# Substitutions in a minibinder against a PTS EIIA protein

Our target is a PTS EIIA type-4 domain-containing protein from Eubacteriales.

Target sequence: MVSILIIGHGNFATGALSATRLVAGAPENVYALDFPEGMSAEELKEAMQARLAAIETPEILVMADLAGGTPFRTAVELKMTMPEKQIRVVAGTSMPALMEAAFSSDSMDLAELTADVIQTGVEGFVDWDAQTADEEEPEFEDGL

Starting binder: SRKRAKRANGGMTAADRKELERYQRILEILADRLAISGDSARDAIIYLMRMYRQWLMDVLEAAA

In silico complex, binder last:
């Protein structure tokens, strides 16, 4: 079983967990940690380290809002200092990615789940106009 | 949409069977959620059911 830790700025993580609980139920292996205004990077690191240590499963997928932000960088740092845990960190978390993570966390290993969650997140973007355009088969300007 | 290339032999692999079983299990979970969830979750649950159903159909099409 892989545990999921959602992280992000403001209320991103608790907001995403709220949506997960609404749609998928209350999965016991999905956690959230926010980085609100007024919290320091060191306070975040202490809170995140405590959360990662409290998670009983050895495999953890950390799902961040944005790459390169403080939550993401802090998770990467902690991954390197906690060798007893198997931690992977991804960013660009969306509701389709999170639903797939929650539903498949008990049927995949960490590497499989990470690749699957990333693919699902990319595929979860829907362009309304592109969907309806397929019915008319528009000709492109260059003729192909 | 998870499009799959049609296989030359057209058979169902062990990996295909594992994916079908996973999608079927997820669809069962979503059906149970739909039965007990309020109006605010209904459209999200139905959307996800359509998405996983399409992925299941894609596996069947690739194996056919």
């Amino acid at each position: 079983m892989v545990s999921i830790l959602i992280i992000g700025h403001g209320n991103f993580a608790t907001g995403a967990l709220s949506a997960t609980r609404l749609v998928a139920g209350a999965p016991e292996n999905v956690y959230a940690l926010d980085f609100p205004e007024g919290m320091s990077a060191e306070e975040l690191k202490e809170a995140m380290q405590a959360r990662l240590a409290a998670i009983e499963t050895p495999e953890i997928l950390v799902m961040a809002d944005l790459a390169g932000g403080t939550p993401f960088r802090t998770a990467v740092e902690l991954k390197m200092t906690m060798p007893e845990k198997q931690i992977r960190v991804v960013a660009g978390t969306s509701m389709p990615a999170l639903m797939e993570a929650a539903f498949s966390s008990d049927s995949m290993d960490l590497a499989e789940l990470t690749a699957d969650v990333i693919q699902t997140g990319v595929e979860g973007f829907v362009d309304w106009d592109a969907q309806t355009a397929d019915e008319e088969e528009p000709e492109f300007e260059d003729g192909l | 949409s998870r499009k799959r290339a049609k296989r030359a032999n057209g058979g169902m692999t062990a990996a295909d069977r594992k994916e079908l079983e996973r999608y079927q299990r997820i669809l069962e979970i979503l059906a149970d959620r739909l039965a007990i969830s309020g109006d605010s979750a209904r459209d999200a649950i139905i959307y996800l059911m359509r998405m996983y159903r399409q992925w299941l159909m894609d596996v069947l099409e690739a194996a056919a």

Every structure and outcome here is a computed prediction, and none has been tested by experiment.

## S1G + R25Y + L48F

We begin with the binder's S1, which grazes target E123, and L48, which rests against target M99. Binder R25 makes a salt bridge with target D106 and hydrogen bonds to S107 and the F103 backbone.

In this mutant, predicted target binding is greatly diminished. No reliable pose emerges. Tyrosine cannot form that salt bridge, which may matter, but three things change at once.

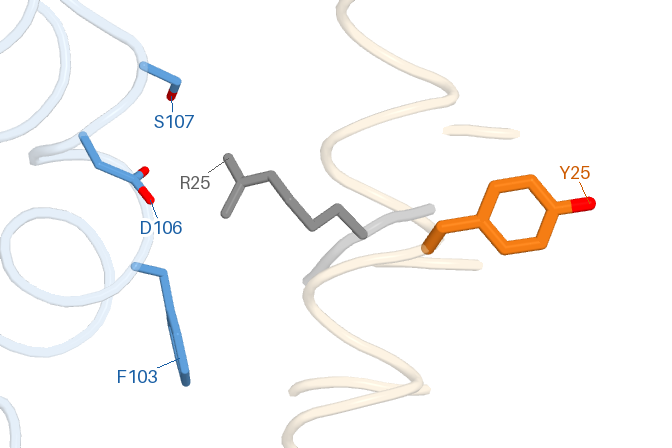
R25Y overlaid on the starting pose near target F103, D106 and S107, with the old side chain gray, the new one orange and target residues blue. Each close-up shows one of several predicted models, with close polar atoms joined by dashes; the text counts only contacts that most of the models share.

## R2A + L30E + S37L

Binder R2, in the N-terminal loop, pairs with target D116 and E123 and hydrogen-bonds to T120. Binder L30 lies against target F103, and S37 brushes target L22.

The thing to know about this trio is that it is predicted to weaken the interaction severely. The binder's placement becomes uncertain. Plausibly, deleting the salt bridges and putting a charge beside an aromatic ring both cost something.

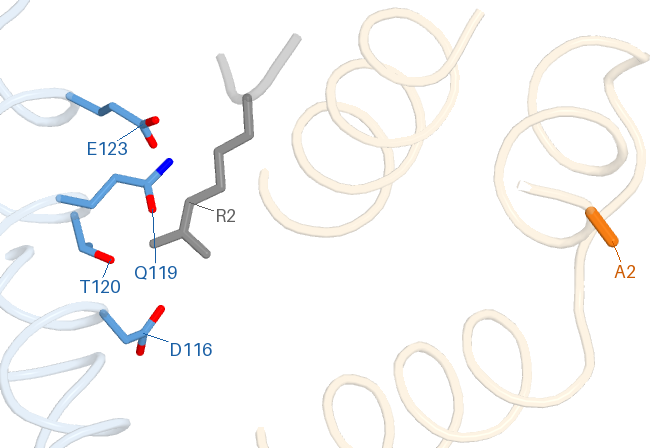
R2A overlaid on the starting pose, with target D116, Q119, T120 and E123.

## K18R + L30A + Y52W

Binder K18 skims target S107 and E112. Binder L30 and Y52 meet target F103 from separate helices, and Y52 also hydrogen-bonds to target E100.

The modelled interaction suffers badly, leaving no dependable pose. Alanine offers less surface and tryptophan lacks tyrosine's hydroxyl, so the fit around F103 may be upset from both sides.

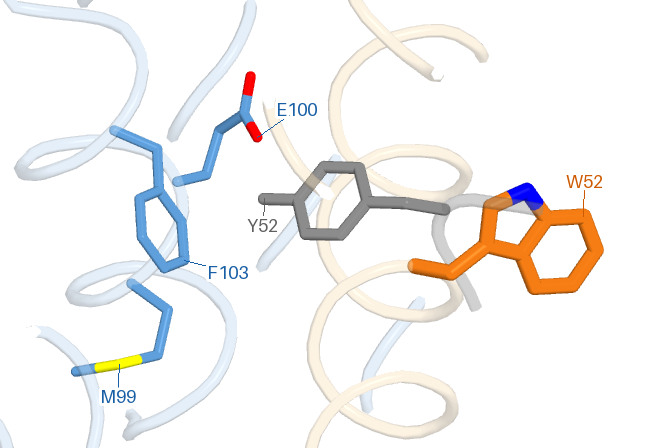
Y52W overlaid on the starting pose, with target M99, E100 and F103.

## R33E + S37W + A41M

Now consider binder R33, which hydrogen-bonds to the backbone of target L22 and V23 and lies along A24 and G25. Binder A41 sits against target L22, which S37 only grazes.

In simulations of the complex, this mutant binds far less favorably than the running best. We get no trustworthy pose. Glutamate cannot donate hydrogen bonds to backbone carbonyls, and the two larger side chains may crowd L22.

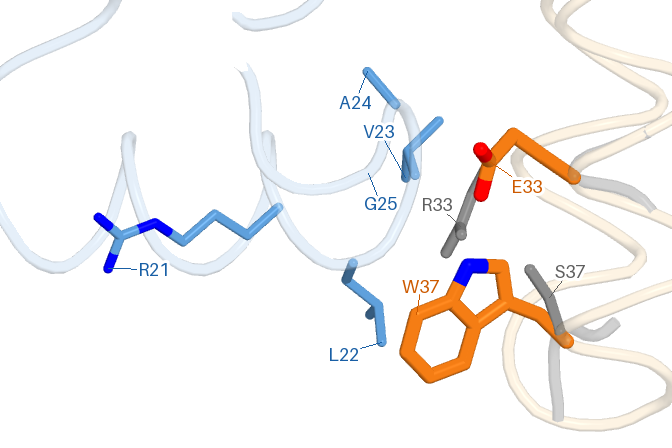
R33E and S37W overlaid on the starting pose, with target R21 through G25.

## R2T + R33Y + Y52L

These three binder positions span the site: R2 pairs with target D116 and E123, R33 holds the backbone at target L22 and V23, and Y52 meets target E100 and F103.

Predicted target binding is sharply diminished, and the pose is unresolved. Two arginines and the tyrosine hydroxyl disappear together, so we cannot say which loss matters most.

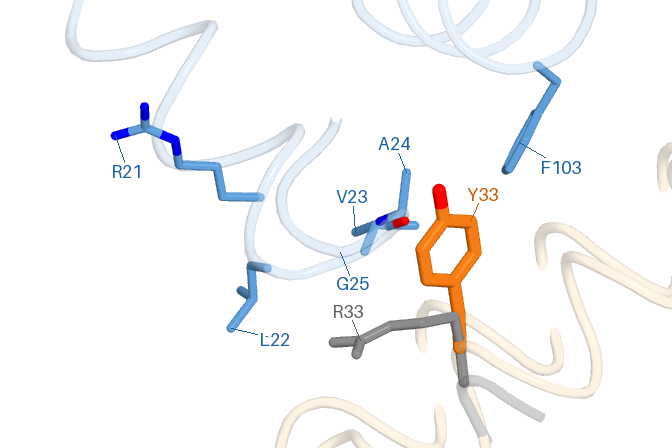
R33Y overlaid on the starting pose, with target R21 through G25 and F103.

## R22K + R25L + L48Y

Binder R22, on the first helix, bridges target E100 and D116, hydrogen-bonds to S104 and leans on M108. Binder R25 pairs with target D106, and L48 touches target M99.

This combination is expected to weaken the interaction greatly, with no convincing placement. Lysine may not span two acids as arginine does, leucine leaves D106 unpaired, and tyrosine brings a hydroxyl to a nonpolar contact.

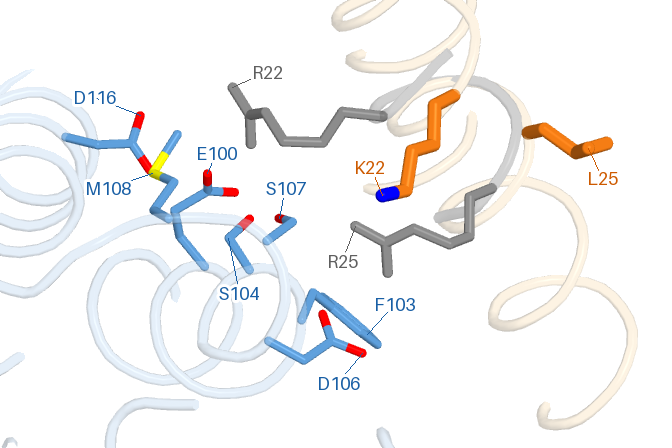
R22K and R25L overlaid on the starting pose, with target E100, F103, S104, D106, S107, M108 and D116.

## L30F + R33W + S40L

Binder L30 contacts target F103, R33 bonds to the backbone of target L22 and V23, and S40 just reaches target L22.

The predicted interaction suffers heavily, and the model settles on no clear pose. Added hydrophobic bulk may fit poorly here, or fail to replace the arginine's hydrogen bonds.

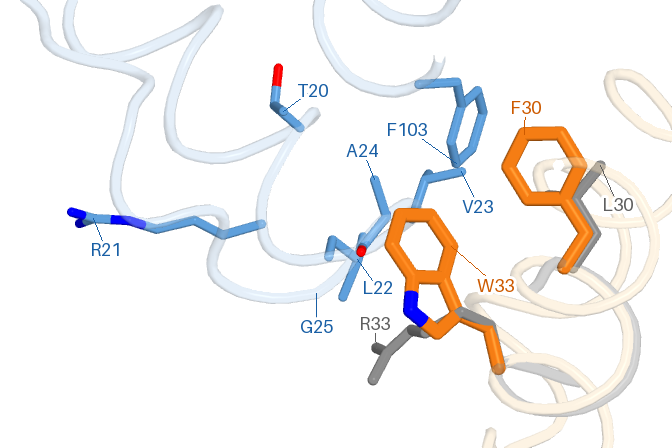
R33W and L30F overlaid on the starting pose, with target T20 through G25 and F103.

## R25K + S40P + M57L

Again we take binder R25, partner of target D106, and S40, at the edge of target L22. Binder M57 has no stable contact with the target.

In simulations, this mutant binds much less favorably than the running best, which is still the starting design. Its pose is uncertain. Lysine keeps the charge, so one suspect is proline disturbing the start of the second helix.

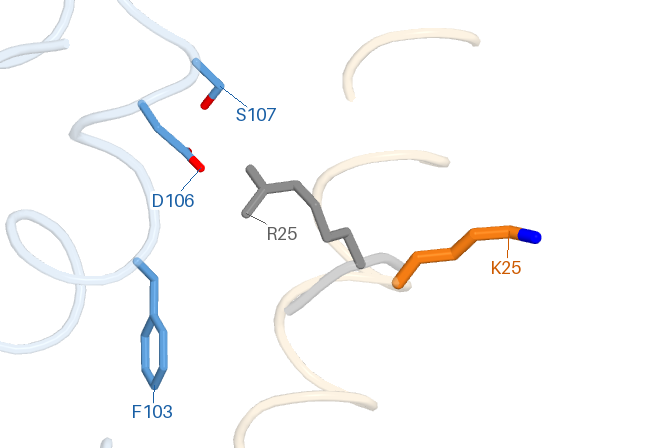
R25K overlaid on the starting pose, with target F103, D106 and S107.

## R25K + S40V + W55R

Binder R25, facing target D106, becomes lysine once more, and S40, near target L22, becomes valine. Binder W55, on the second helix, lies against target T120.

Predicted target binding is enhanced, and all three substitutions carry forward.

Binder R55 now forms a salt bridge with target E100 and a hydrogen bond to T120, suggesting that this acidic area suits a cation. Binder K25 keeps only the D106 bridge, V40 still grazes target L22, and R22 gains contact with target S107. So R25K is tolerable in this company, although no single substitution can claim the gain.

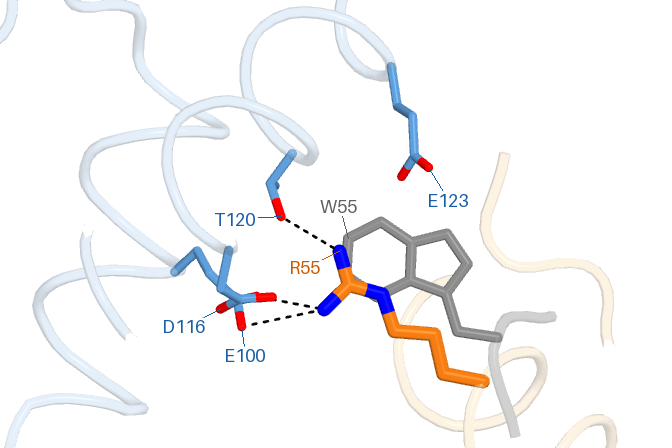
W55R with target E100, D116, T120 and E123.

## S1T + I29A + M51L

In our new running best, the backbone of binder S1 hydrogen-bonds to target Q119. Binder I29 rests on target F103, and M51 lightly touches target E100.

These substitutions are predicted to weaken the interaction. Binder T1 and L51 make no lasting contact, A29 hardly reaches F103, and binder Y52 loses its packing there too. Thinner coverage of that ring is one possible cause.

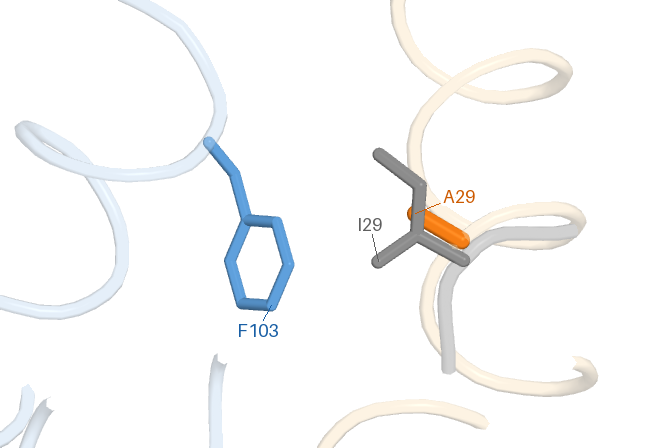
I29A with target F103.

## K25H + V40L + M51K

Binder K25 holds the salt bridge to target D106, while V40 and M51 graze target L22 and E100, respectively.

The computed interaction suffers. Binder L40 does settle against L22, K51 brushes target P96 and T120, and K18 gains a hydrogen bond to the target S107 backbone. But histidine, shorter and mostly neutral, scarcely reaches D106. Binder R22 also loses its bridge to target D116, and R33 its bond to target V23. Those polar losses probably outweigh the gains.

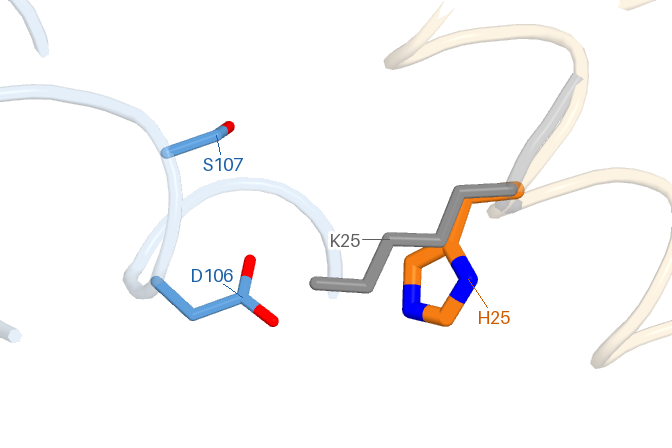
K25H with target D106 and S107.

## R2Y + L48D

Binder R2 engages target D116, Q119, T120 and E123, while L48 sits against target M99.

In simulations, this mutant binds far less favorably than the running best. No credible pose appears. Removing a cation from an acidic patch could explain that, as could burying an aspartate against methionine.

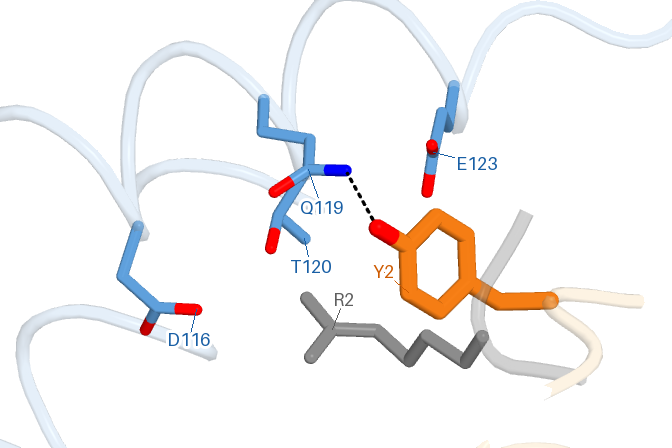
R2Y with target D116, Q119, T120 and E123.

## E19D + L48F

Binder E19 makes only glancing contact with target M108, and L48 contacts just M99 on the target.

Predicted target binding is enhanced, and we keep both substitutions.

Binder D19 has no steady partner, but F48 reaches target V23, M95, P96 and M99. Binder I45 gains contact with target V23, and M51 with target T120, although I29 loses its packing on target F103 and R33 its bond to V23. The ring probably fills this hydrophobic patch better. Remember that L48F also appears in our first mutant, so its company seems to matter.

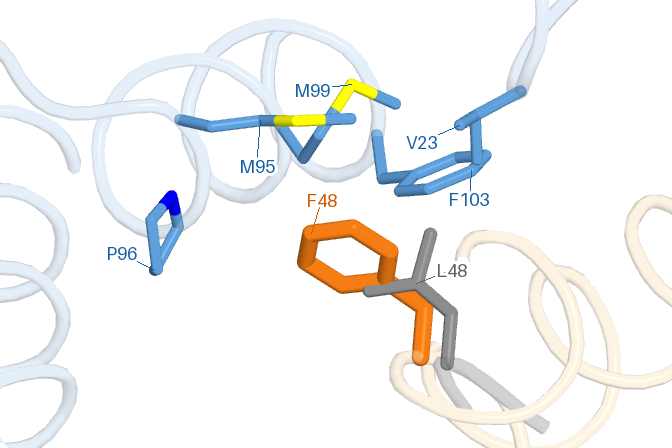
L48F with target V23, M95, P96, M99 and F103.

## R2D + L30A + R33K

Binder R2 currently pairs with target E123 and also contacts Q119 and T120. Binder L30 lies on target F103, and R33 bonds to the target L22 backbone and touches G25.

The thing to know here is that the predicted interaction weakens drastically. The pose cannot be assigned reliably. Aspartate would likely repel E123, and the other two substitutions may shed packing and hydrogen bonding.

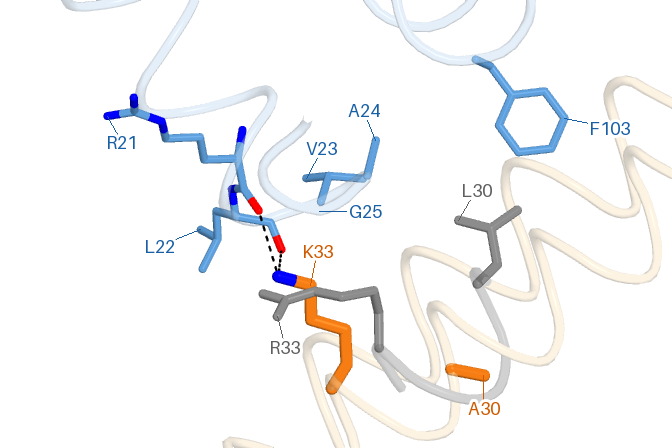
R33K and L30A with target R21 through G25 and F103.

## N9G + D32K + R50K

Binder N9 is in a loop, D32 on the first helix and R50 on the second. None touches the target consistently.

The predicted interaction benefits, and this mutant becomes the running best. The new residues make no steady contacts either, so the interface does not explain the gain. Loop flexibility or added positive charge near an acidic target might contribute.

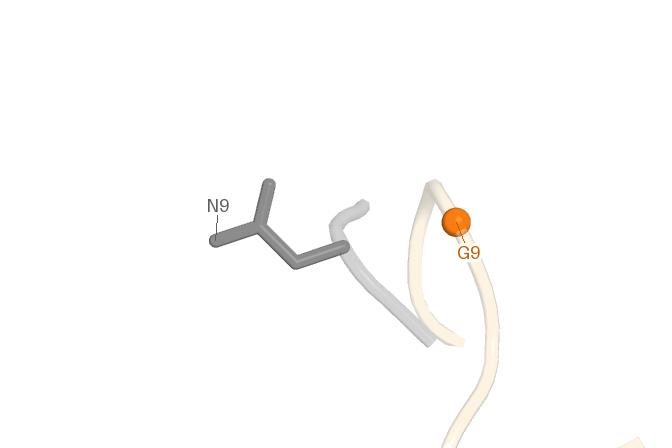
N9G, with no target residue close enough to be drawn.

## A41P + F48W

Binder A41 sits against target L22, and F48 covers target V23, M95, P96 and M99.

In simulations, this mutant binds much less favorably than the running best. Binder P41 still contacts L22, and W48 trades target P96 for F103. Binder R22 gains target M108, while M51 loses target T120. These modest shifts do not readily explain so large a drop, though tryptophan may be oversized or proline may strain the helix.

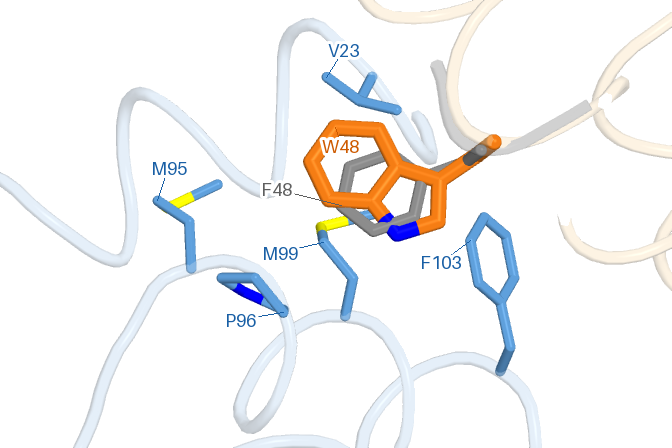
F48W with target V23, M95, P96, M99 and F103.

## What this target wants

The best design overall carries N9G + E19D + R25K + D32K + S40V + L48F + R50K + W55R. It is predicted to bind far better than the start, with a confidently modelled interface.

Final binder: SRKRAKRAGGGMTAADRKDLERYQKILEILAKRLAISGDVARDAIIYFMKMYRQRLMDVLEAAA

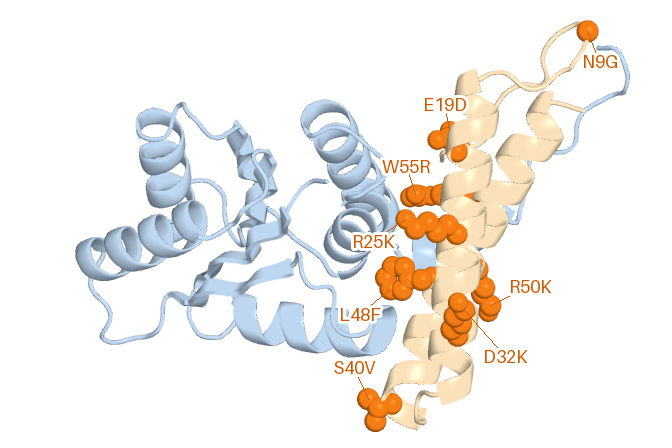
The final complex, target pale blue and binder pale orange, with side chains that differ from the start as orange spheres.

The predictions favor positive side chains facing the target's acids: binder R2 at D116 and E123, R22 at E100 and D116, R55 at E100, K25 at D106 and K18 at E112. They also favor binder R33, which hydrogen-bonds to the backbone of target R21 and L22.

For hydrophobic contact, they favor binder I26, L30 and Y52 around target F103, with Y52 also bonding to target E100. Binder F48 covers target V23, M95, P96 and M99, flanked by I45 on target V23, a small A41 on target L22 and M51 on target T120.

They argue against replacing binder R2, L30, R33 or Y52, removing the charge at 25, putting acids against hydrophobic patches, or introducing proline at 40 or 41. At binder position 48, aspartate, tyrosine and tryptophan appear only in poorer mutants. Because every mutant combines substitutions, these preferences remain inferences.